User: The target is chlorite dismutase from Candidatus Fonsibacter sp. PEL4, possibly only one domain of it. The binder is an antibody Fv, with VH and VL each numbered sequentially from its first residue.
Target sequence: MKTNAINPVSFIGCADGRWGVQSIKTIIGESLTSTNYIEVYPTHNPLQESKSATWTLRGTTTHVRYTERSEVDELKTRQPQLNRPEATYAALIPIRKNEQWWEMSQDERRNIFEKESGHISISMKYLPAIARRLYHCRELGEPFDFLTWFEFAPQHSSLFDELLAQMRSSREWQFVDREIDIRLKLK
Starting VH and VL, the first reference: VH: QVQLVQSGAEVKKPGSSVKVSCKASGGTFRYDVISWVRQAPGQGLEWMGGILILFGAANYAQKFQGRVTITADESTSTAYMELSSLRSEDTAVYYCARSKLRVLDPGYPRFGGMDIWGQGTTVTVSS VL: QSALTQPASVSASPGQSITISCTGTSSDILSGKRVSWYQQHPGKAPKLLIFDTNKRASGVSHRFSGSKSGNTASLTISGLQAEDEADYYCASRGRRRKVVFGTGTKVTVL

Folding the sequences together gives this model.
């Protein structure tokens, strides 16, 4: 069994930053404090980000969870890079799942995630238009379990809304007990 | 071999502060949580707080919120716990302990138990 | 008061098996949580026995096993030996990396 590299990320709500906040909507559960900008620190030394933060959300990347080997291989060929010049819109969608979800076995969660909900297969339909990154944060002691980051060109905004609508109607989303929808525009 | 070595015993007066150090060697400090656990004479273990080194993120048990400060210096692989406004009931042995962040394929980051403990630091608060 | 309750003491003769319970004071405290178990001999720092509810730490005898059902975790010591006489603590990690230790159990080998 091989260990994966740990790649930390911090998302900082702040008074000035690279991504201008267009809206923060509470979809499920507790709200998140308003802020004008978000800064992203994908470096290994995020310790200094808190000086001006309204809030901080932290996560790490690793191999995808609940994913078959063939699905990983297909994602590698189709997932676009971040920071494409045309991708001037972004979204940060923090998600928390309830205790019922976490009491299940990994096999049970995989069944709901893909077999019943089609999380991966649906998401693949929106590549390469919608670039996506998943960050895990439950075990770090963060208020959410997952942070999802999306980048896309403005003309793909309706596709992004369509993707979210499909996810929110899935069996998997019945286990989500907090979700915040943060829409961003590159400054 | 990973080790945690704590600073020596302290005798303090009520109302003062104490700062205990915990120096790590033999491992990767950056991916640890360093926890502080105390034990009063004849009593059980009591978690005070901890710090996730990777993010410099400290958190505290409600009972100690406002009196305890936990910090770390990655360059010296040392964590610190400072307890202020000391009272006689703060007389205890103070331990540091680490939990290692692990990522296995497949999976995502998670912490194991506190698998390495310091030797303990006795703090006595008396008038 | 700790949110995790253990019996104050358990005793048995050498060779017997014992089980130490660790129960949340309300019905959902351990739901979705992983539990660890620690052994402490007098005057010594605690030692990790079990992590992730049922996994033995490195170098720990196979006589120690852990389990959890709902809001109760259990540590079983089989083939009890004199060296097992110690205090035992369960612990769980909640949200915000907060840790709660159980009330502790003194094991006496008769």
Every structure and outcome discussed here is a computed prediction from a structure prediction model, and none has been tested by experiment.
The first mutant is VH L54N/D105Q, with one substitution in CDR-H2 and one in CDR-H3. Up, down, or flat: how does it affect binding?

Expert: Down, by a large margin, according to the prediction. The reference stays as it is. In that reference, VH Leu54 packs against the target's Pro8, while VH Asp105 makes only slight contact with the target's Asn4. With Asn54 and Gln105 in place, the model no longer settles on a trustworthy placement of the antibody, so there are no new contacts to read. Swapping a greasy side chain for a polar amide beside a proline plausibly hurts, but the two substitutions arrive together and the drop can't be assigned to either one.

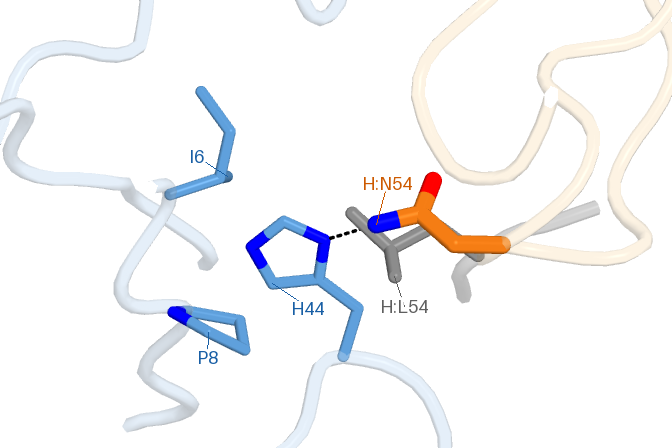
VH L54N, with the old side chain in gray, the new one in orange, and the target's Ile6, Pro8 and His44 in blue. Only one of the repeated predictions is pictured each time, with dashes for its possible hydrogen bonds; some don't hold up in repeat predictions, and the text doesn't count them.

User: Next is VL R97K, in CDR-L3. It swaps one positively charged side chain for another. What does it do to binding?

Expert: It is predicted to weaken binding, so Arg97 stays. In the reference, the side chain of VL Arg97 hydrogen-bonds to the backbone of the target's Leu140 and also packs on Leu140 and Gly141. Lys97 keeps the packing but loses the hydrogen bond. Charge alone therefore doesn't seem to be enough here. Arginine has more hydrogen-bonding groups than lysine, which probably helps it pack and bond at the same time.

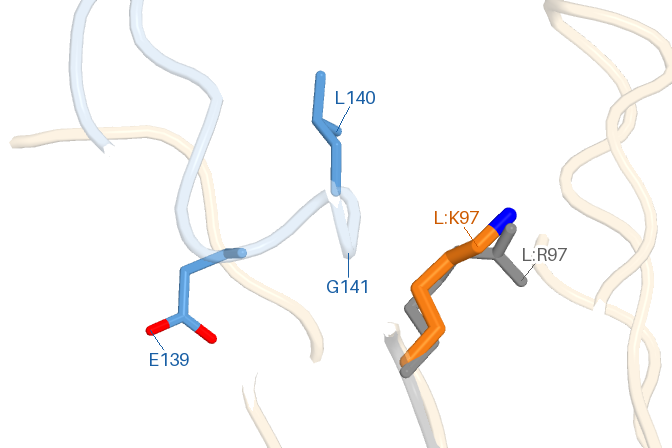
VL R97K beside the target's Glu139, Leu140 and Gly141.

User: Now a mutant with a substitution in each chain: VH Y31L in CDR-H1 and VL R95W in CDR-L3. Does the pair raise, lower, or preserve binding?

Expert: The prediction is that it lowers it, and neither substitution is kept. VH Tyr31 packs on the target's Ile6, and Leu31 only grazes that residue. VL Arg95 forms a salt bridge with the target's Asp145 and packs on Arg96, although it also sits near the like charges of Arg96 and Arg138. Trp95 holds no steady contact with the target at all. The lost salt bridge is a likely contributor, since tryptophan has no charge to offer Asp145, but the weakened contact at position 31 may matter too.

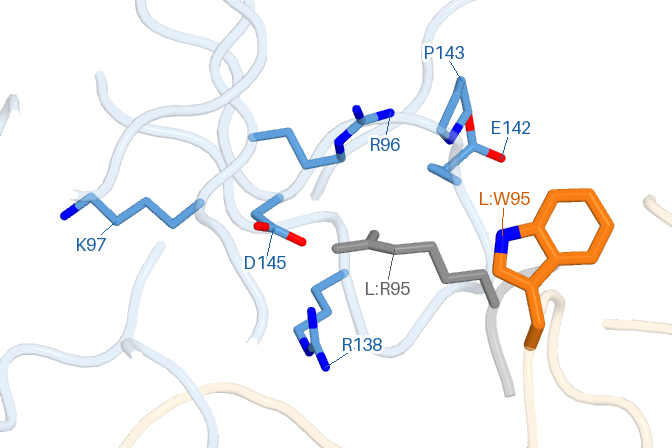
VL R95W, shown with the target's Arg96, Lys97, Arg138, Glu142, Pro143 and Asp145.

User: VH Y108W, in CDR-H3, trades one aromatic ring for a larger one. Does that make a better or a worse binder?

Expert: Neither, by prediction; it stays comparable, and the reference keeps Tyr108. Tyrosine packs on the target's Arg65 and His136. Tryptophan keeps both neighbours and adds Tyr66 and Phe146. The wider contact brings no predicted gain, a reminder that more neighbours need not mean tighter binding. What the two residues share is an aromatic ring against His136, and that may be the part that counts.

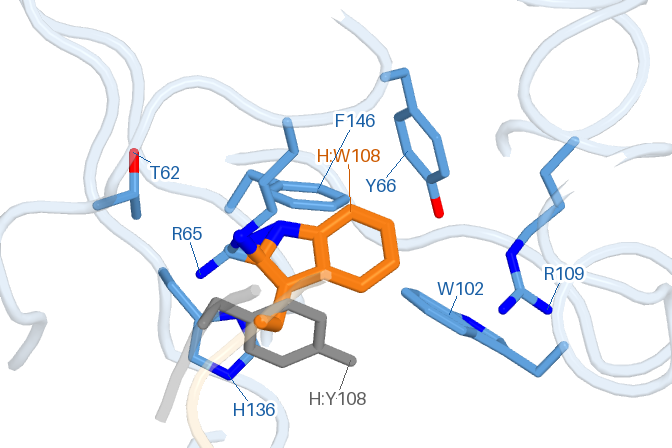
VH Y108W among the target's Thr62, Arg65, Tyr66, Trp102, Arg109, His136 and Phe146.

User: The following mutant is VH F55M/G107D, which touches CDR-H2 and CDR-H3. Does it gain or lose affinity relative to the reference?

Expert: It loses affinity in the prediction, and heavily. The reference is unchanged. VH Phe55 packs on the target's Pro8, Arg58 and Leu140, and the backbone of VH Gly107 hydrogen-bonds to the target's Thr62. In the mutant, the model finds no placement it can trust, so the fate of each contact is unknown. Methionine is still nonpolar but lacks the flat ring, while aspartate brings both a side chain and a negative charge where glycine had neither. Either could be responsible.

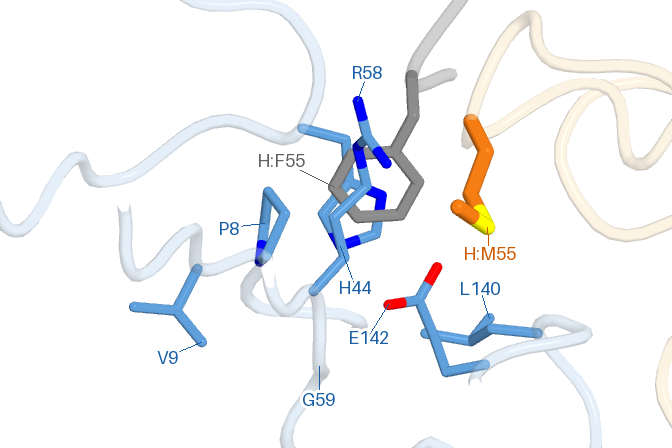
VH F55M near the target's Pro8, Val9, His44, Arg58, Gly59, Leu140 and Glu142.

User: VH P106Y/F111Y puts two tyrosines into CDR-H3. What does that do to affinity for the target?

Expert: It is predicted to raise it, so both substitutions carry forward into a new reference. Pro106 has no steady contact with the target, whereas Tyr106 packs on the target's Tyr66 and Thr67. At position 111, phenylalanine packs on the target's Glu139; tyrosine does the same, and its backbone now hydrogen-bonds to Glu139 as well. Elsewhere, the side chain of VH Tyr31 picks up a hydrogen bond to the backbone of the target's Ile6. The new aromatic contact at 106 is a reasonable source of the gain, but the pair is not separated here.

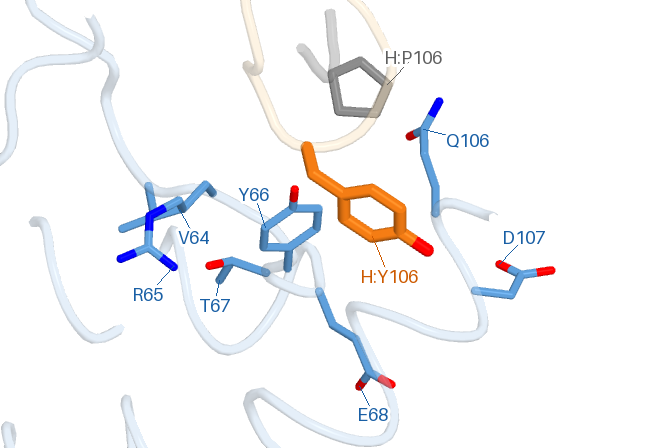
VH P106Y with the target's Val64, Arg65, Tyr66, Thr67, Glu68, Gln106 and Asp107.

User: Against that new reference, VL R95Y returns to CDR-L3, this time as a single substitution. Up, down, or flat?

Expert: Down, the model predicts, and Arg95 remains. In the current reference, VL Arg95 forms salt bridges with the target's Glu99 and Asp145, its side chain hydrogen-bonds to the backbone of Lys97, and it packs on Arg96, all despite the like charge of Arg138 nearby. Tyr95 gives that up for a faint touch on the target's Pro143. Because nothing else changes, the loss belongs to this position. The likely reason is that an uncharged ring cannot replace a positive charge facing two acids.

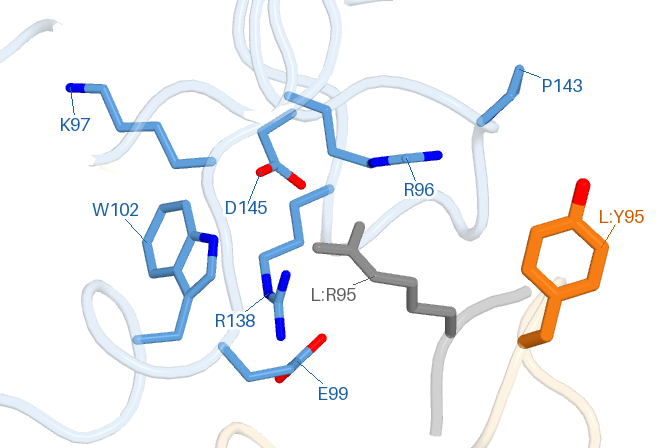
VL R95Y, drawn with the target's Arg96, Lys97, Glu99, Trp102, Arg138, Pro143 and Asp145.

User: VH F55Y, in CDR-H2, adds just a hydroxyl group to the ring. What does it do to binding?

Expert: It weakens binding greatly in the prediction, so Phe55 stays. In the reference, Phe55 packs on the target's Pro8, His44, Arg58 and Leu140, and its backbone hydrogen-bonds to His44. With Tyr55, the model gives no reliable placement of the antibody. Here the substitution stands alone, so the collapse does trace to position 55. Perhaps the extra polar group is unwelcome in a contact that includes Pro8 and Leu140, though without a dependable structure that is only a guess.

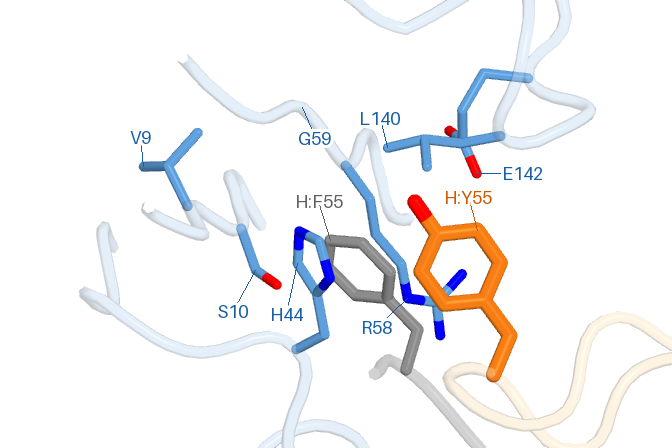
VH F55Y facing the target's Val9, Ser10, His44, Arg58, Gly59, Leu140 and Glu142.

User: VH L104R/G107S makes two changes within CDR-H3. Does it raise, lower, or preserve binding?

Expert: It preserves it, as far as the prediction can tell, and the reference is not replaced. Neither Leu104 nor Arg104 has a steady contact with the target. At 107, glycine's backbone hydrogen bond to the target's Thr62 disappears, and Ser107 only brushes the target's Gln106. Other contacts rearrange: VH Pro109 now packs on Thr62, and the side chain of VL Arg96 hydrogen-bonds to the backbone of the target's Gly141, while VH Tyr31 loses its hydrogen bond to Ile6. These gains and losses may roughly cancel.

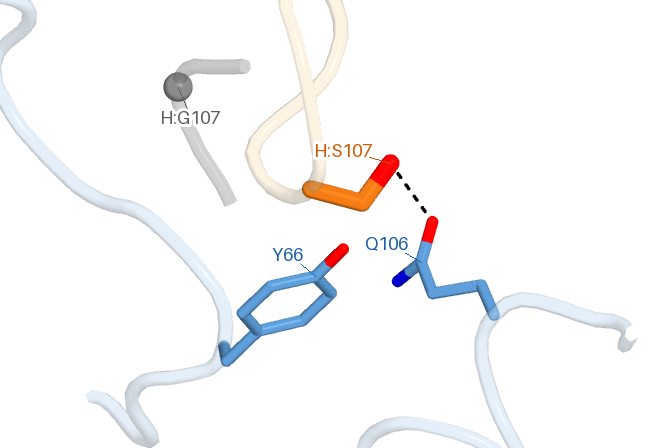
VH G107S near the target's Tyr66 and Gln106, with the old binder laid onto the new pose.

User: The next mutant combines VH Y106F in CDR-H3 with VL R96L in CDR-L3. Is it a better or a worse binder?

Expert: A better binder, by prediction, and both substitutions join the reference. Phe106 leaves the target's Tyr66 and Thr67 and packs on the target's Arg110 instead. VL Arg96 barely meets Gly141; Leu96 makes similarly light contact with Gly141, Glu142 and Pro143. The side-chain hydrogen bond from VH Tyr31 to Ile6 is lost. These contacts don't clearly explain the improvement, and the pair leaves open which substitution deserves credit. What can be said is that two less polar side chains are accepted together at these positions.

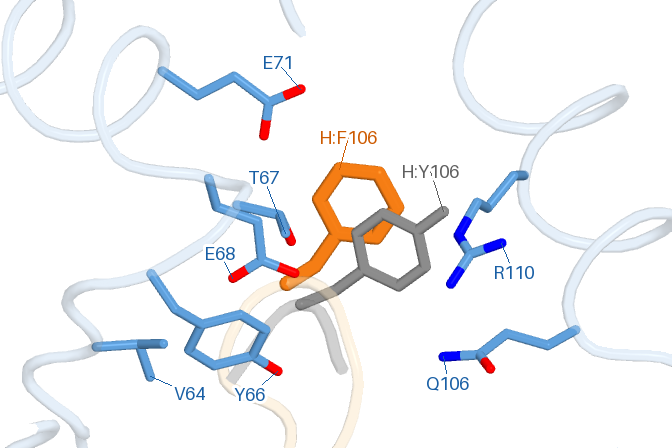
VH Y106F with the target's Val64, Tyr66, Thr67, Glu68, Glu71, Gln106 and Arg110.

User: VH F55Y now comes back alongside D105Y in CDR-H3. Does this mutant gain or lose affinity against the updated reference?

Expert: It loses affinity, with a large predicted drop, and neither substitution is adopted. This time there are contacts to compare. Phe55 packs on the target's Pro8, Arg58, Thr60 and Leu140, with a backbone hydrogen bond to His44. Tyr55 packs on His44 and Arg58, its backbone bonds to Asn45, and its side chain hydrogen-bonds to Glu142, but Pro8 and Leu140 are gone from its neighbours. VH Leu52 and Leu54 also lose their packing on those same two residues, and VL Arg93 loses a side-chain hydrogen bond to the backbone of Glu139. Meanwhile, Asp105 gives up a salt bridge with the target's Arg110, and Tyr105 only skims Arg69 and Gln106. The new polar bonds probably don't repay the lost nonpolar packing, although D105Y may add to the damage.

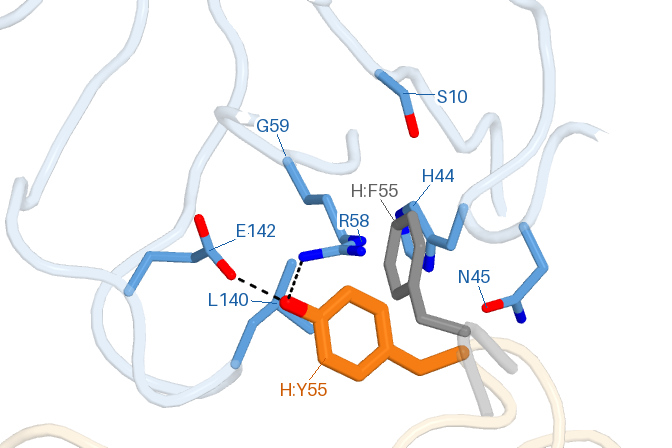
VH F55Y beside the target's Ser10, His44, Asn45, Arg58, Gly59, Leu140 and Glu142.

User: VH Y108K in CDR-H3 is paired with VL G32I in CDR-L1. What does the combination do to affinity?

Expert: The prediction has it lowering affinity, so Tyr108 and Gly32 both stay. Tyr108 packs on the target's Trp102 and His136; Lys108 merely touches Glu103. The backbone of VL Gly32 hydrogen-bonds to the target's Glu103 and Arg138, and Ile32 has no steady contact. The whole antibody also shifts on the target, costing VH Leu54, Leu101 and Phe106 their packing, while VL Arg95 and Leu96 gain contacts with Glu142 and Pro143. Losing an aromatic ring at 108 may hurt, but with two substitutions and a shifted pose, the cause can't be isolated.

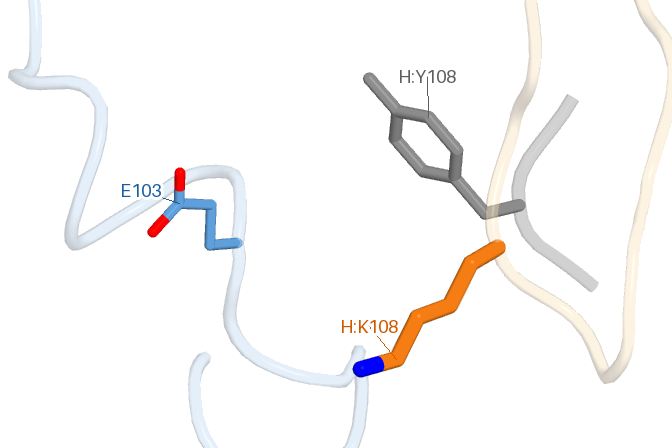
VH Y108K near the target's Glu103, with the old binder laid onto the new pose.

User: VH L52N/F55W changes two CDR-H2 residues at once. Up, down, or flat?

Expert: Down, and the predicted fall is large; the reference holds. Leu52 packs on the target's Leu140, next to the broad contact made by Phe55. With Asn52 and Trp55, the model again offers no placement worth trusting. A polar side chain facing Leu140 is a poor match on general grounds, and the bulkier tryptophan may not fit as phenylalanine does, but this mutant cannot tell the two effects apart.

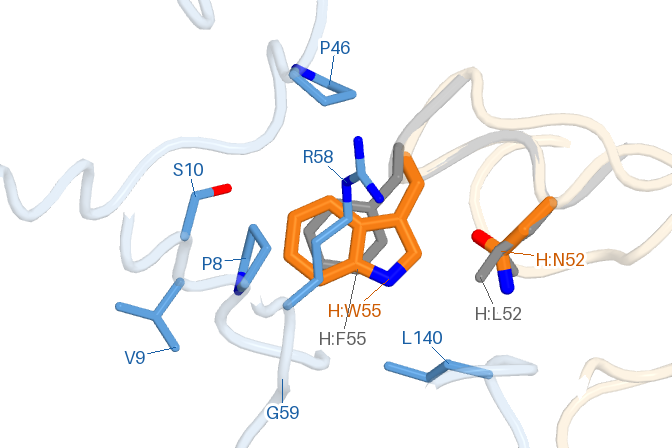
VH L52N and F55W with the target's Pro8, Val9, Ser10, Pro46, Arg58, Gly59 and Leu140.

User: VH Y111L, in CDR-H3, replaces the tyrosine introduced earlier. What does it do to binding?

Expert: It is predicted to strengthen binding, and Leu111 enters the reference. The backbone hydrogen bond to the target's Glu139 survives the change, but the side chain no longer packs on that residue. VH Val103 gains packing on Ile6. On the other side of the ledger, Phe106 loses its packing on Arg110, and VL Arg93 loses both its hydrogen bond to the backbone of Glu139 and its salt bridge with that residue. The substitution is alone, so the gain is its own, yet the contacts as listed don't explain it.

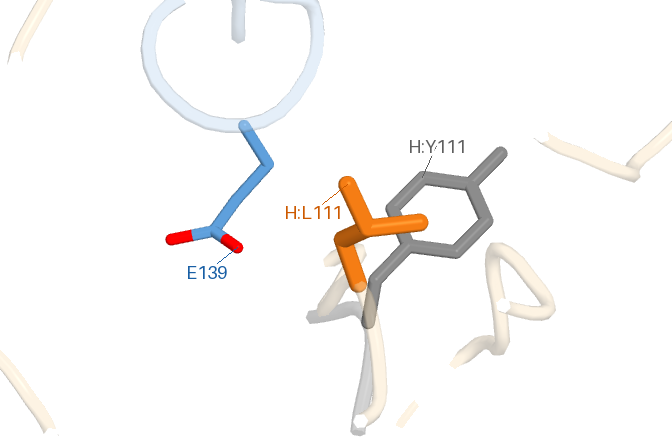
VH Y111L beside the target's Glu139.

User: Which design is the overall best, then, and what separates it from the start?

Expert: It is the reference as it now stands, predicted to bind far better than the starting design. Three positions differ from the start: VH P106F, VH F111L and VL R96L.
Final VH and VL: VH: QVQLVQSGAEVKKPGSSVKVSCKASGGTFRYDVISWVRQAPGQGLEWMGGILILFGAANYAQKFQGRVTITADESTSTAYMELSSLRSEDTAVYYCARSKLRVLDFGYPRLGGMDIWGQGTTVTVSS VL: QSALTQPASVSASPGQSITISCTGTSSDILSGKRVSWYQQHPGKAPKLLIFDTNKRASGVSHRFSGSKSGNTASLTISGLQAEDEADYYCASRGRLRKVVFGTGTKVTVL

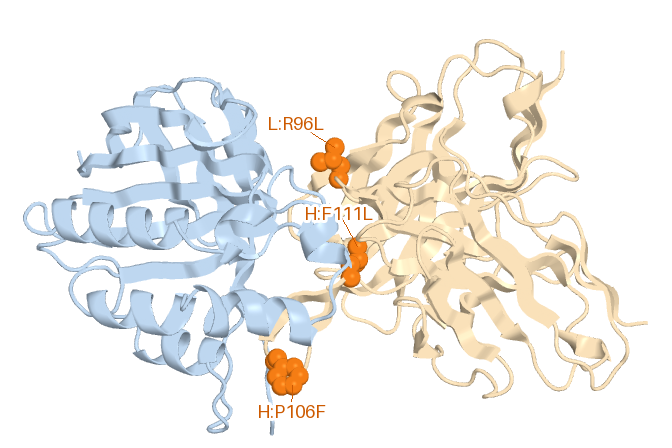
The whole final complex, with the target in pale blue, the binder in pale orange, and the side chains that differ from the start as orange spheres.

User: What does this target want from a binder?

Expert: The predictions favor a nonpolar CDR-H2 set against the target's Pro8 and Leu140. VH Phe55 is its centre: tyrosine fails there even alone, and methionine and tryptophan fail in pairs. Leucine suits VH 52 and 54; asparagine at either appears only in failing pairs, so avoiding it is sensible but less certain.

On the light chain, the predictions favor arginine at 95, facing Glu99 and Asp145, and arginine at 97, where lysine falls short. Gly32 is best left alone for its backbone bonds to Glu103 and Arg138, though its one replacement came with another change. VL Arg34 and Lys68 form salt bridges with Glu139 and Glu103; they are untested, but their charges match.

In CDR-H3, an aromatic residue suits VH 108, where tyrosine and tryptophan are equivalent and lysine, in a pair, does worse. Position 106 accepts aromatics, and leucine at 111 improves on tyrosine while the backbone bond to Glu139 persists. What to avoid is trading CDR-H2's nonpolar packing for polar groups, or removing the positive charge at VL 95.